# Nanobody variants against a bacterial nucleotidyltransferase family protein

The target is a bacterial protein of the nucleotidyltransferase family. The site is mostly helical, mixes hydrophobic and charged side chains, and is bordered by loops. The binder is a 126-residue nanobody. All structures and binding changes here are computed predictions, not experimental observations.

Target sequence: MTNEQLKTEADLIIHRAGLPELFGAYARWFIGGSYSYDLMCWRDLDVYVLDPEHDLKHCFDVSYEVTKRLAAKKARFTNNLGGKPNGLYWGIKLGDERQGAWKLDLWFLDTAAYEQHEQYSAEMRRRLRPETRSVILEIKEAYWRRREYRDTITGDLIYRAVLDQGVCSVADFELVAHD

Starting nanobody: QVQLVESGGGLVQPGGSLRLSCAASGSDISKNINGWYRQAPGKQRELVAHISSSGYPYYADSVKGRFTISRDNAKNTVYLQMNSLKPEDTAVYYCNELKKDVPVFTIEQLLAAVSWGQGTQVTVSS

In silico complex, binder last:
Amino acid sequence: MTNEQLKTEADLIIHRAGLPELFGAYARWFIGGSYSYDLMCWRDLDVYVLDPEHDLKHCFDVSYEVTKRLAAKKARFTNNLGGKPNGLYWGIKLGDERQGAWKLDLWFLDTAAYEQHEQYSAEMRRRLRPETRSVILEIKEAYWRRREYRDTITGDLIYRAVLDQGVCSVADFELVAHD
Amino acid sequence: QVQLVESGGGLVQPGGSLRLSCAASGSDISKNINGWYRQAPGKQRELVAHISSSGYPYYADSVKGRFTISRDNAKNTVYLQMNSLKPEDTAVYYCNELKKDVPVFTIEQLLAAVSWGQGTQVTVSS
């Protein structure tokens, strides 16, 4: 699946779940992660909502609607207040994402955490070039189904290896990652 | 079956305006989610705007403040008002309808729940 094909599916999911309407009462929200800087290689959406109030019932009501509208197979709540990032998290899975099902990460964040994610996305959009984008996607394609992905190997680690350390291949990344 | 017919495209100068229409038949637009997408030559189709079944609009950043999506339930028609047009708005514009009340347990069901129009050309040039 290309980034463009994945973004088209993502746009259908975003609007099938009615995310703009559900989040209309919040001051700000955005779709971050690979969607926002065109590095999608698997069915993953990161949704960030500016919510310094953290009204638990209201956040559950919104997350219930998302879960229901998408007929999600699994939903996991994590109270991450006081942690990094500071907020409330719902992991919403339409099936097994390693088998090609969509996964939605929904974050209700305090102001500082929200702005950090927004700034991160903006910096990625500014720094990425066609050649570095191609290398990153090649490395992500080699790793995203692996068990260590999102454990010891993260998207951020891959991005920093390519953008900061000049890694230019999967083989180069494997040398750096084992170091 | 659902048919969506776009109209209102054409040639316009930069800074001009156009109003696109998407007439639906075989469905009730008040119960569904409607959208406008566009595709320029050699580029991928991209989202322009959506309107929810309750009338809540959403716009891509590139058109926010310039374009307005609306609908007339009595005419079963969705509109896209395009103001302050720029050369980069040149594209074929497609409307779509995403069924709200059909279960979508798989991506194949989600894709089958969307219907697309044939498209209307918008050209912005001097």

Numbering is sequential along each chain, with no antibody scheme applied. Each variant is built on and compared with the parent sequence, meaning the best design up to that point. All substitutions are in the binder.

## L98W

Compared with the parent sequence, the binder carrying L98W shows a large predicted loss of affinity. In CDR3, L98 rests against target L12 and R16, whereas the tryptophan variant cannot be placed reliably. The indole is probably too bulky for this space, and leucine stays.

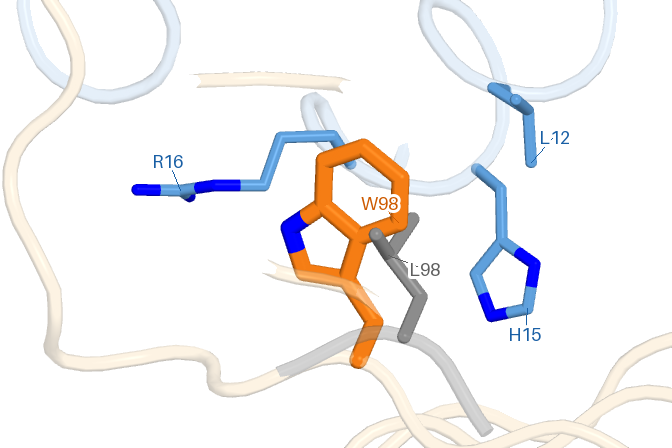
L98W beside target L12, H15 and R16, with the old side chain gray, the new one orange and target residues blue. The close-ups each come from a single predicted structure, whose polar contacts are dashed; the text follows the consensus of the predictions, so the two can differ.

## H50Q

Variant H50Q has higher predicted affinity than the parent sequence. This CDR2 position gives up a hydrogen bond to target H15 but still touches it. Binder L47 now reaches H15 too, and binder L110 reaches target E9. The flexible glutamine may let its neighbors settle closer, and it is carried forward.

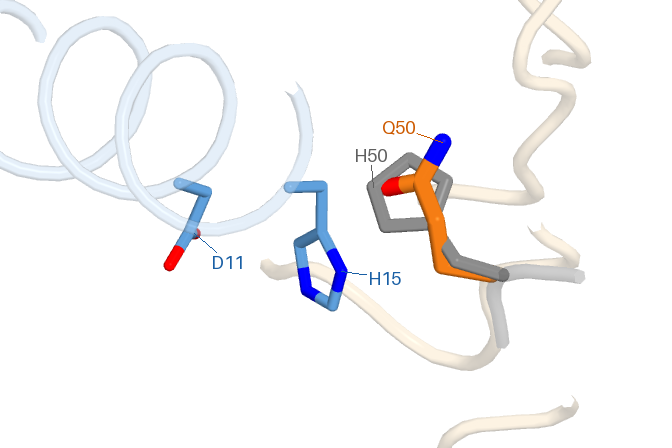
H50Q with target D11 and H15.

## S52G + Y58R

The S52G + Y58R variant should bind far less tightly than the parent sequence, according to the model. In CDR2, S52 hydrogen-bonds to target E21 and Y58 lies against target H15, P20 and W29. No dependable complex emerges once the hydroxyl is removed and the ring becomes a cation. Either change could be responsible, and neither is kept.

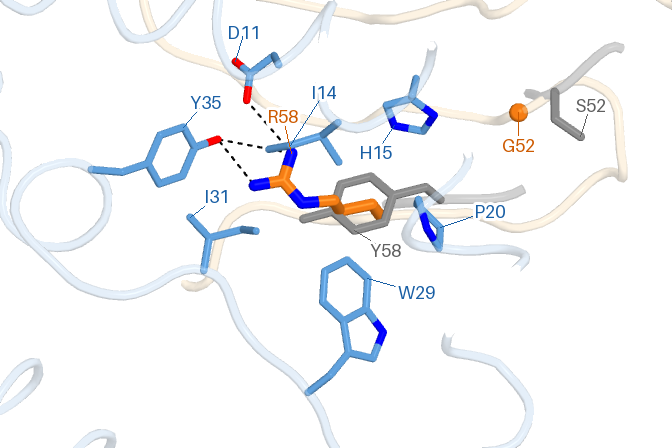
Y58R and S52G near target D11, H15, P20 and W29.

## Y56D + Y58F

Predicted affinity falls sharply following Y56D + Y58F, and the binding geometry becomes uncertain. Binder Y56 covers target P20 and E21, so aspartate would replace a broad ring with a negative charge beside a glutamate. That looks more disruptive than losing the Y58 hydroxyl, though the effects are not separated. Both are dropped.

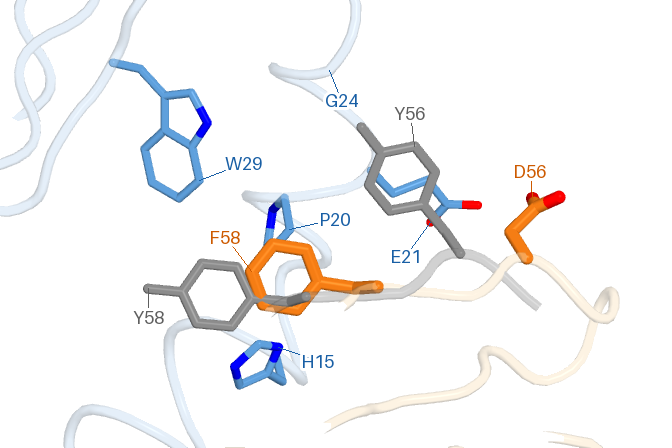
Y58F and Y56D near target H15, P20, E21 and W29.

## K100E + L110F

Modeling suggests that the binder gains affinity with K100E + L110F, both in CDR3. Position 100 keeps its backbone hydrogen bond to target R16, and glutamate may suit that cationic neighbor better than lysine. F110 retains target L12 and I13 while trading E9 for R16. Binder V104 also gains target I13 and L70. The pair enters the parent sequence, with individual contributions unresolved.

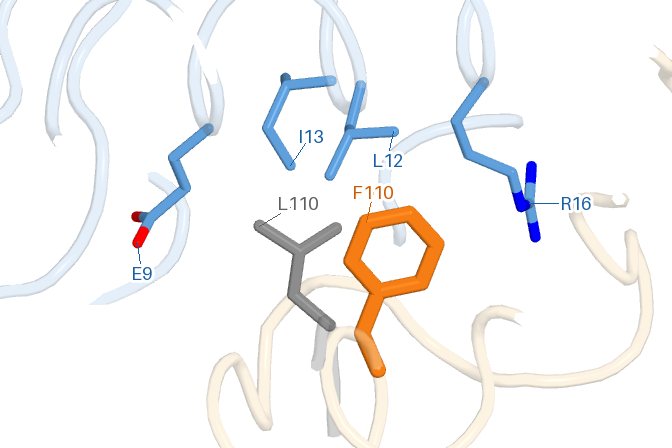
L110F with target E9, L12, I13 and R16.

## L98M

Relative to the parent sequence, the L98M binder shows essentially no change in predicted affinity. Methionine meets the same target residues as leucine, L12, H15 and R16, although binder V104 loses target L70. A flexible hydrophobic chain of similar size apparently fits equally well. The parent sequence keeps leucine.

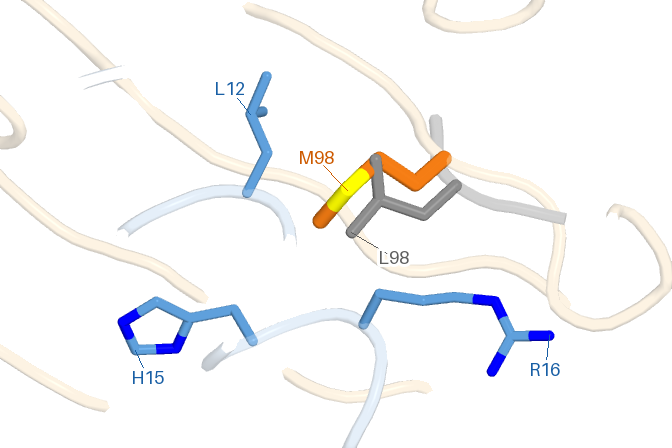
L98M with target L12, H15 and R16.

## I29V + Q50H + F110L

For I29V + Q50H + F110L, predicted affinity is lower. Position 29, in CDR1, has no consistent target contact with either residue. Binder H50 recovers its hydrogen bond to target H15, while L110 exchanges target R16 for E9, and binder V104 and I107 lose hydrophobic contacts. Undoing two earlier substitutions plausibly explains the decline, though I29V may contribute. None is retained.

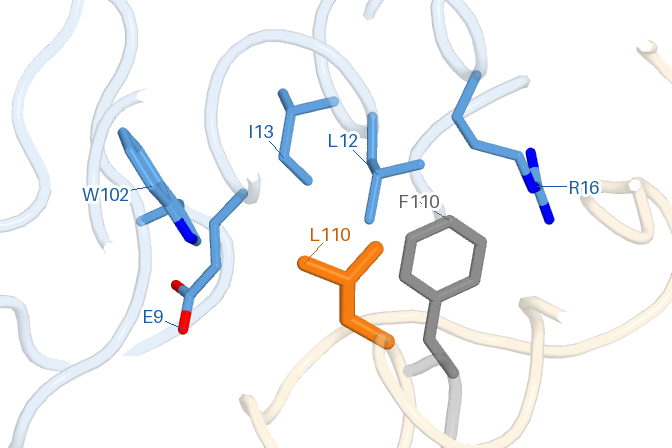
F110L with target E9, L12, I13, R16 and W102.

## I107K

The I107K variant is expected to bind much more weakly than the parent sequence. In CDR3, I107 sits against target E9 and W102. Lysine leaves both, touches target M1 and brings its charge close to target R43. Repulsion and lost hydrophobic contact are likely causes, so isoleucine stays.

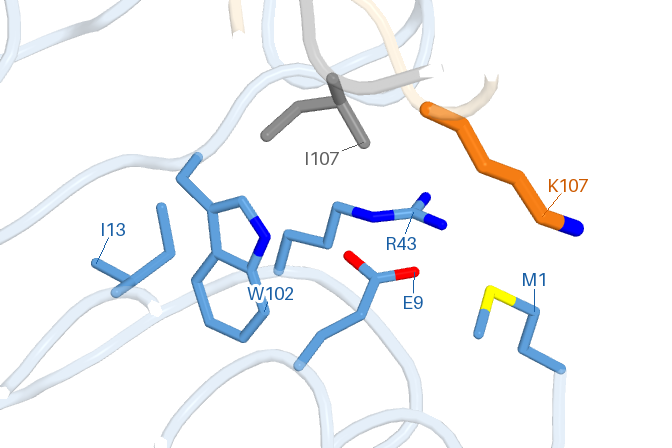
I107K with target M1, E9, R43 and W102.

## Q50M

Computed affinity decreases steeply following Q50M. Methionine keeps target H15 and adds P20, and binder Y37 gains a hydrogen bond to H15. However, binder Y58 loses H15, and binder V104 loses target I13 and L70. The nonpolar chain may shift the whole interface, but the contacts only partly explain so large a drop. Glutamine stays.

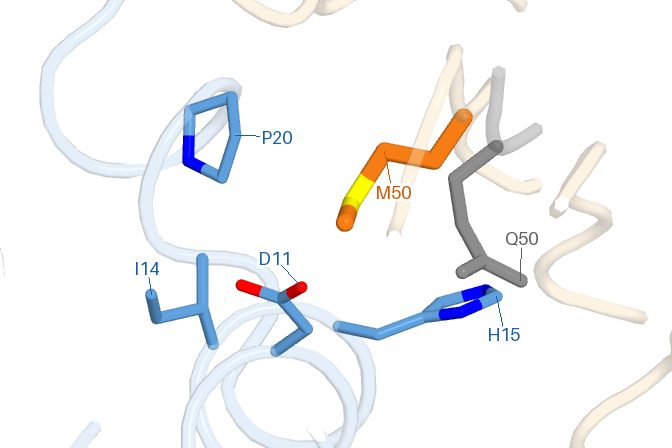
Q50M with target D11, H15 and P20.

## I33W

Modeling suggests that I33W costs the binder much of its affinity. This CDR1 position switches from target R16 to H15. Binder S52 loses its hydrogen bond to target E21, and binder V104 separates from target I13 and L70. The large ring seems to displace the neighboring loops, and it is not kept.

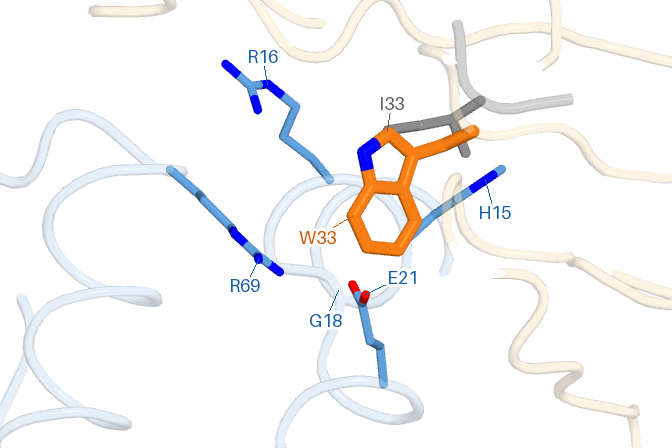
I33W with target H15, R16, E21 and R69.

## Q50N + Y58N + L98Y

Against the parent sequence, Q50N + Y58N + L98Y shows a large predicted loss of affinity. All three positions originally touch target H15, and the variant has no trustworthy placement. Tyrosine may crowd position 98, as tryptophan seems to, but the two shortened side chains could also matter. All are discarded.

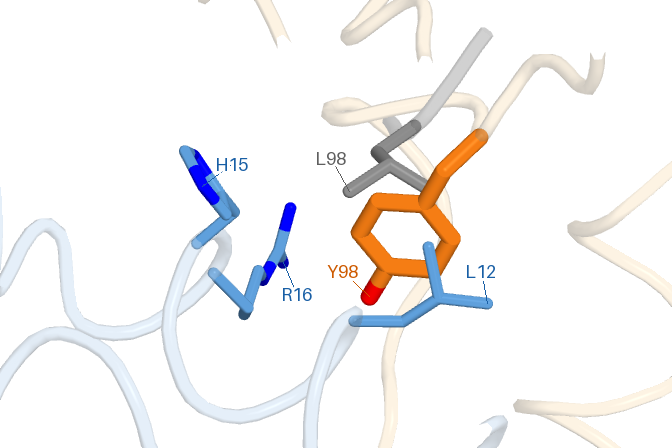
L98Y with target L12, H15 and R16.

## Y58D + L98M + V102S

Variant Y58D + L98M + V102S has higher predicted affinity. D58 hydrogen-bonds to target H15 and still touches P20, while M98 preserves leucine's contacts. In CDR3, S102 keeps the backbone hydrogen bond to target R16 and adds one through its side chain. Binder Y37 also bonds to the backbone of target L12. Since L98M alone is about neutral, the new polar contacts are the likelier source of the gain. All three join the parent sequence.

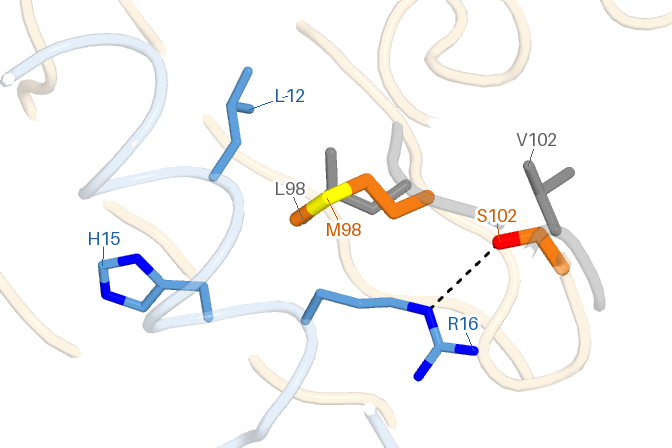
L98M and V102S with target L12, H15 and R16.

## Y56V + E100F + I107T

The model indicates that Y56V + E100F + I107T should bind far less tightly. V56 no longer reaches target P20. F100 keeps the backbone bond to target R16 and touches R69, but lacks a complementary charge. T107 loses target E9 while hydrogen-bonding to the backbone of target W102. Binder Y37 and S52 lose their hydrogen bonds. No single cause is isolated, and the set is dropped.

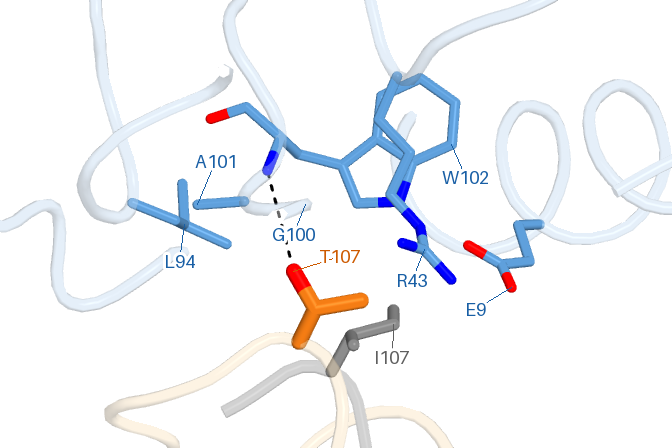
I107T with target E9, R43, L94 and W102.

## S52R

Predicted affinity decreases following S52R. In place of serine's hydrogen bond to target E21, arginine forms a salt bridge with it and bonds to the backbone of target H15 and R16. It also approaches target R69, and binder V104 loses R16. Repulsion and crowding may outweigh the added bonds, so serine stays.

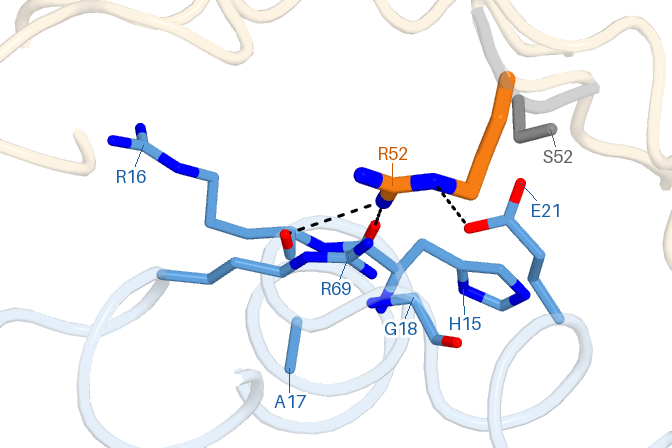
S52R with target H15, R16, G18, E21 and R69.

## S54N

Modeling suggests that the binder retains its affinity with S54N in CDR2. Asparagine preserves the hydrogen bond to target E21 and lies closer against it, but binder S52 loses its own bond to E21. These changes may cancel, and the parent sequence is unchanged.

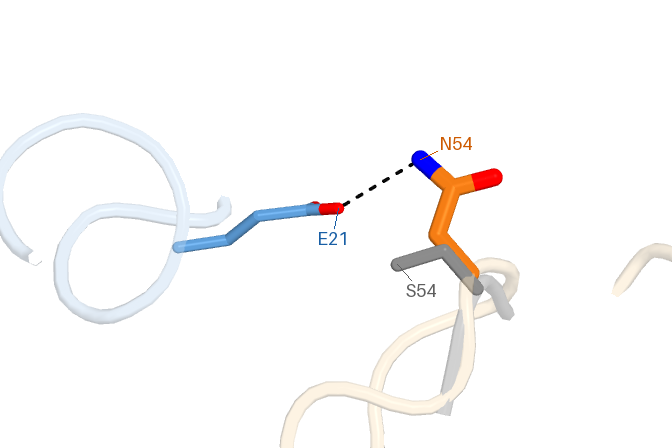
S54N with target E21.

## I107D

Compared with the parent sequence, the I107D binder shows a large predicted loss of affinity. Isoleucine contacts target E9, R43 and W102, while the aspartate variant yields no credible complex. As with lysine, a charge seems a poor replacement for hydrophobic surface here, and E9 may repel it. It is not adopted.

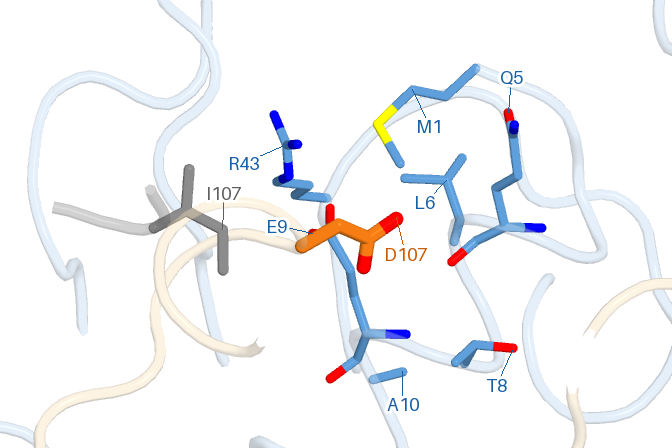
I107D laid onto the parent's pose, near target Q5, E9 and R43.

## Y56R + F110Q

For Y56R + F110Q, predicted affinity is far lower, and the binder's position is unresolved. The substitutions remove one ring from target P20 and E21 and another from target L12, I13 and R16. Polar chains probably cover these surfaces poorly, though either change could dominate. Neither is carried forward.

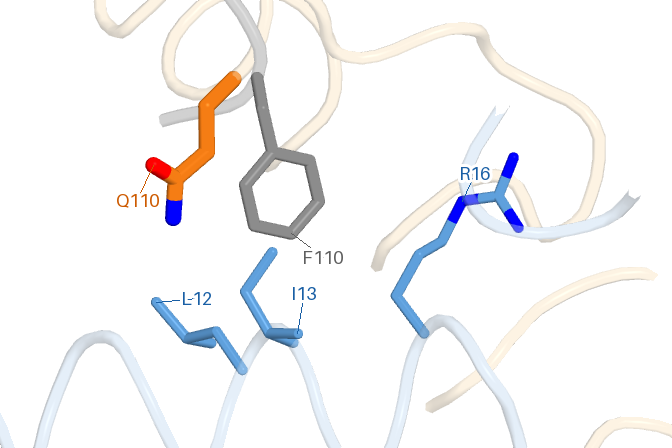
F110Q laid onto the parent's pose, with target L12, I13 and R16.

## The resulting design

The best design carries H50Q + Y58D + L98M + K100E + V102S + L110F. It is predicted to bind far better than the starting nanobody, with a confidently modeled interface.

Final sequence: QVQLVESGGGLVQPGGSLRLSCAASGSDISKNINGWYRQAPGKQRELVAQISSSGYPDYADSVKGRFTISRDNAKNTVYLQMNSLKPEDTAVYYCNEMKEDSPVFTIEQFLAAVSWGQGTQVTVSS

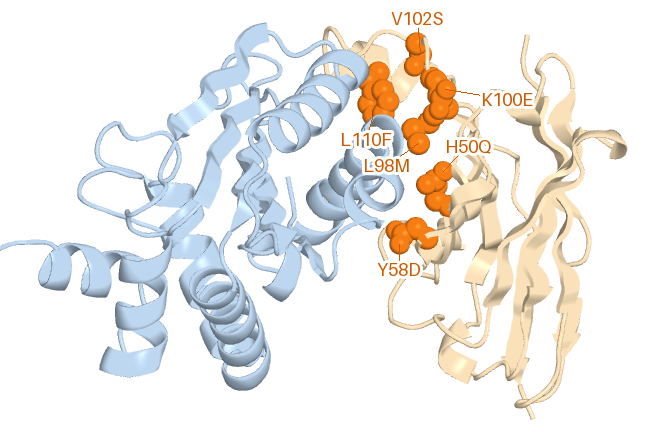
The final complex, with the target pale blue, the binder pale orange and side chains that differ from the start as orange spheres.

## What the target wants from a binder

The predictions favor hydrophobic cover along target L12, I13 and R16, with leucine or methionine at binder position 98 and phenylalanine at 110. They also favor isoleucine at 107, against target E9, R43 and W102.

Around target H15 and R16, the preferred binder side chains are polar or acidic: Q50, D58, E100 and S102. Of these, only Q50 is supported by a substitution made alone. Target E21 is served by serine at binder 52 and serine or asparagine at 54. Binder Y56 covers target P20, and every combination replacing it fares poorly in the model.

The predictions argue against tryptophan at binder 33 or 98, methionine at 50, arginine at 52 and either charge at 107. An extra hydrogen bond or salt bridge does not ensure a predicted gain, particularly when neighboring residues lose their contacts.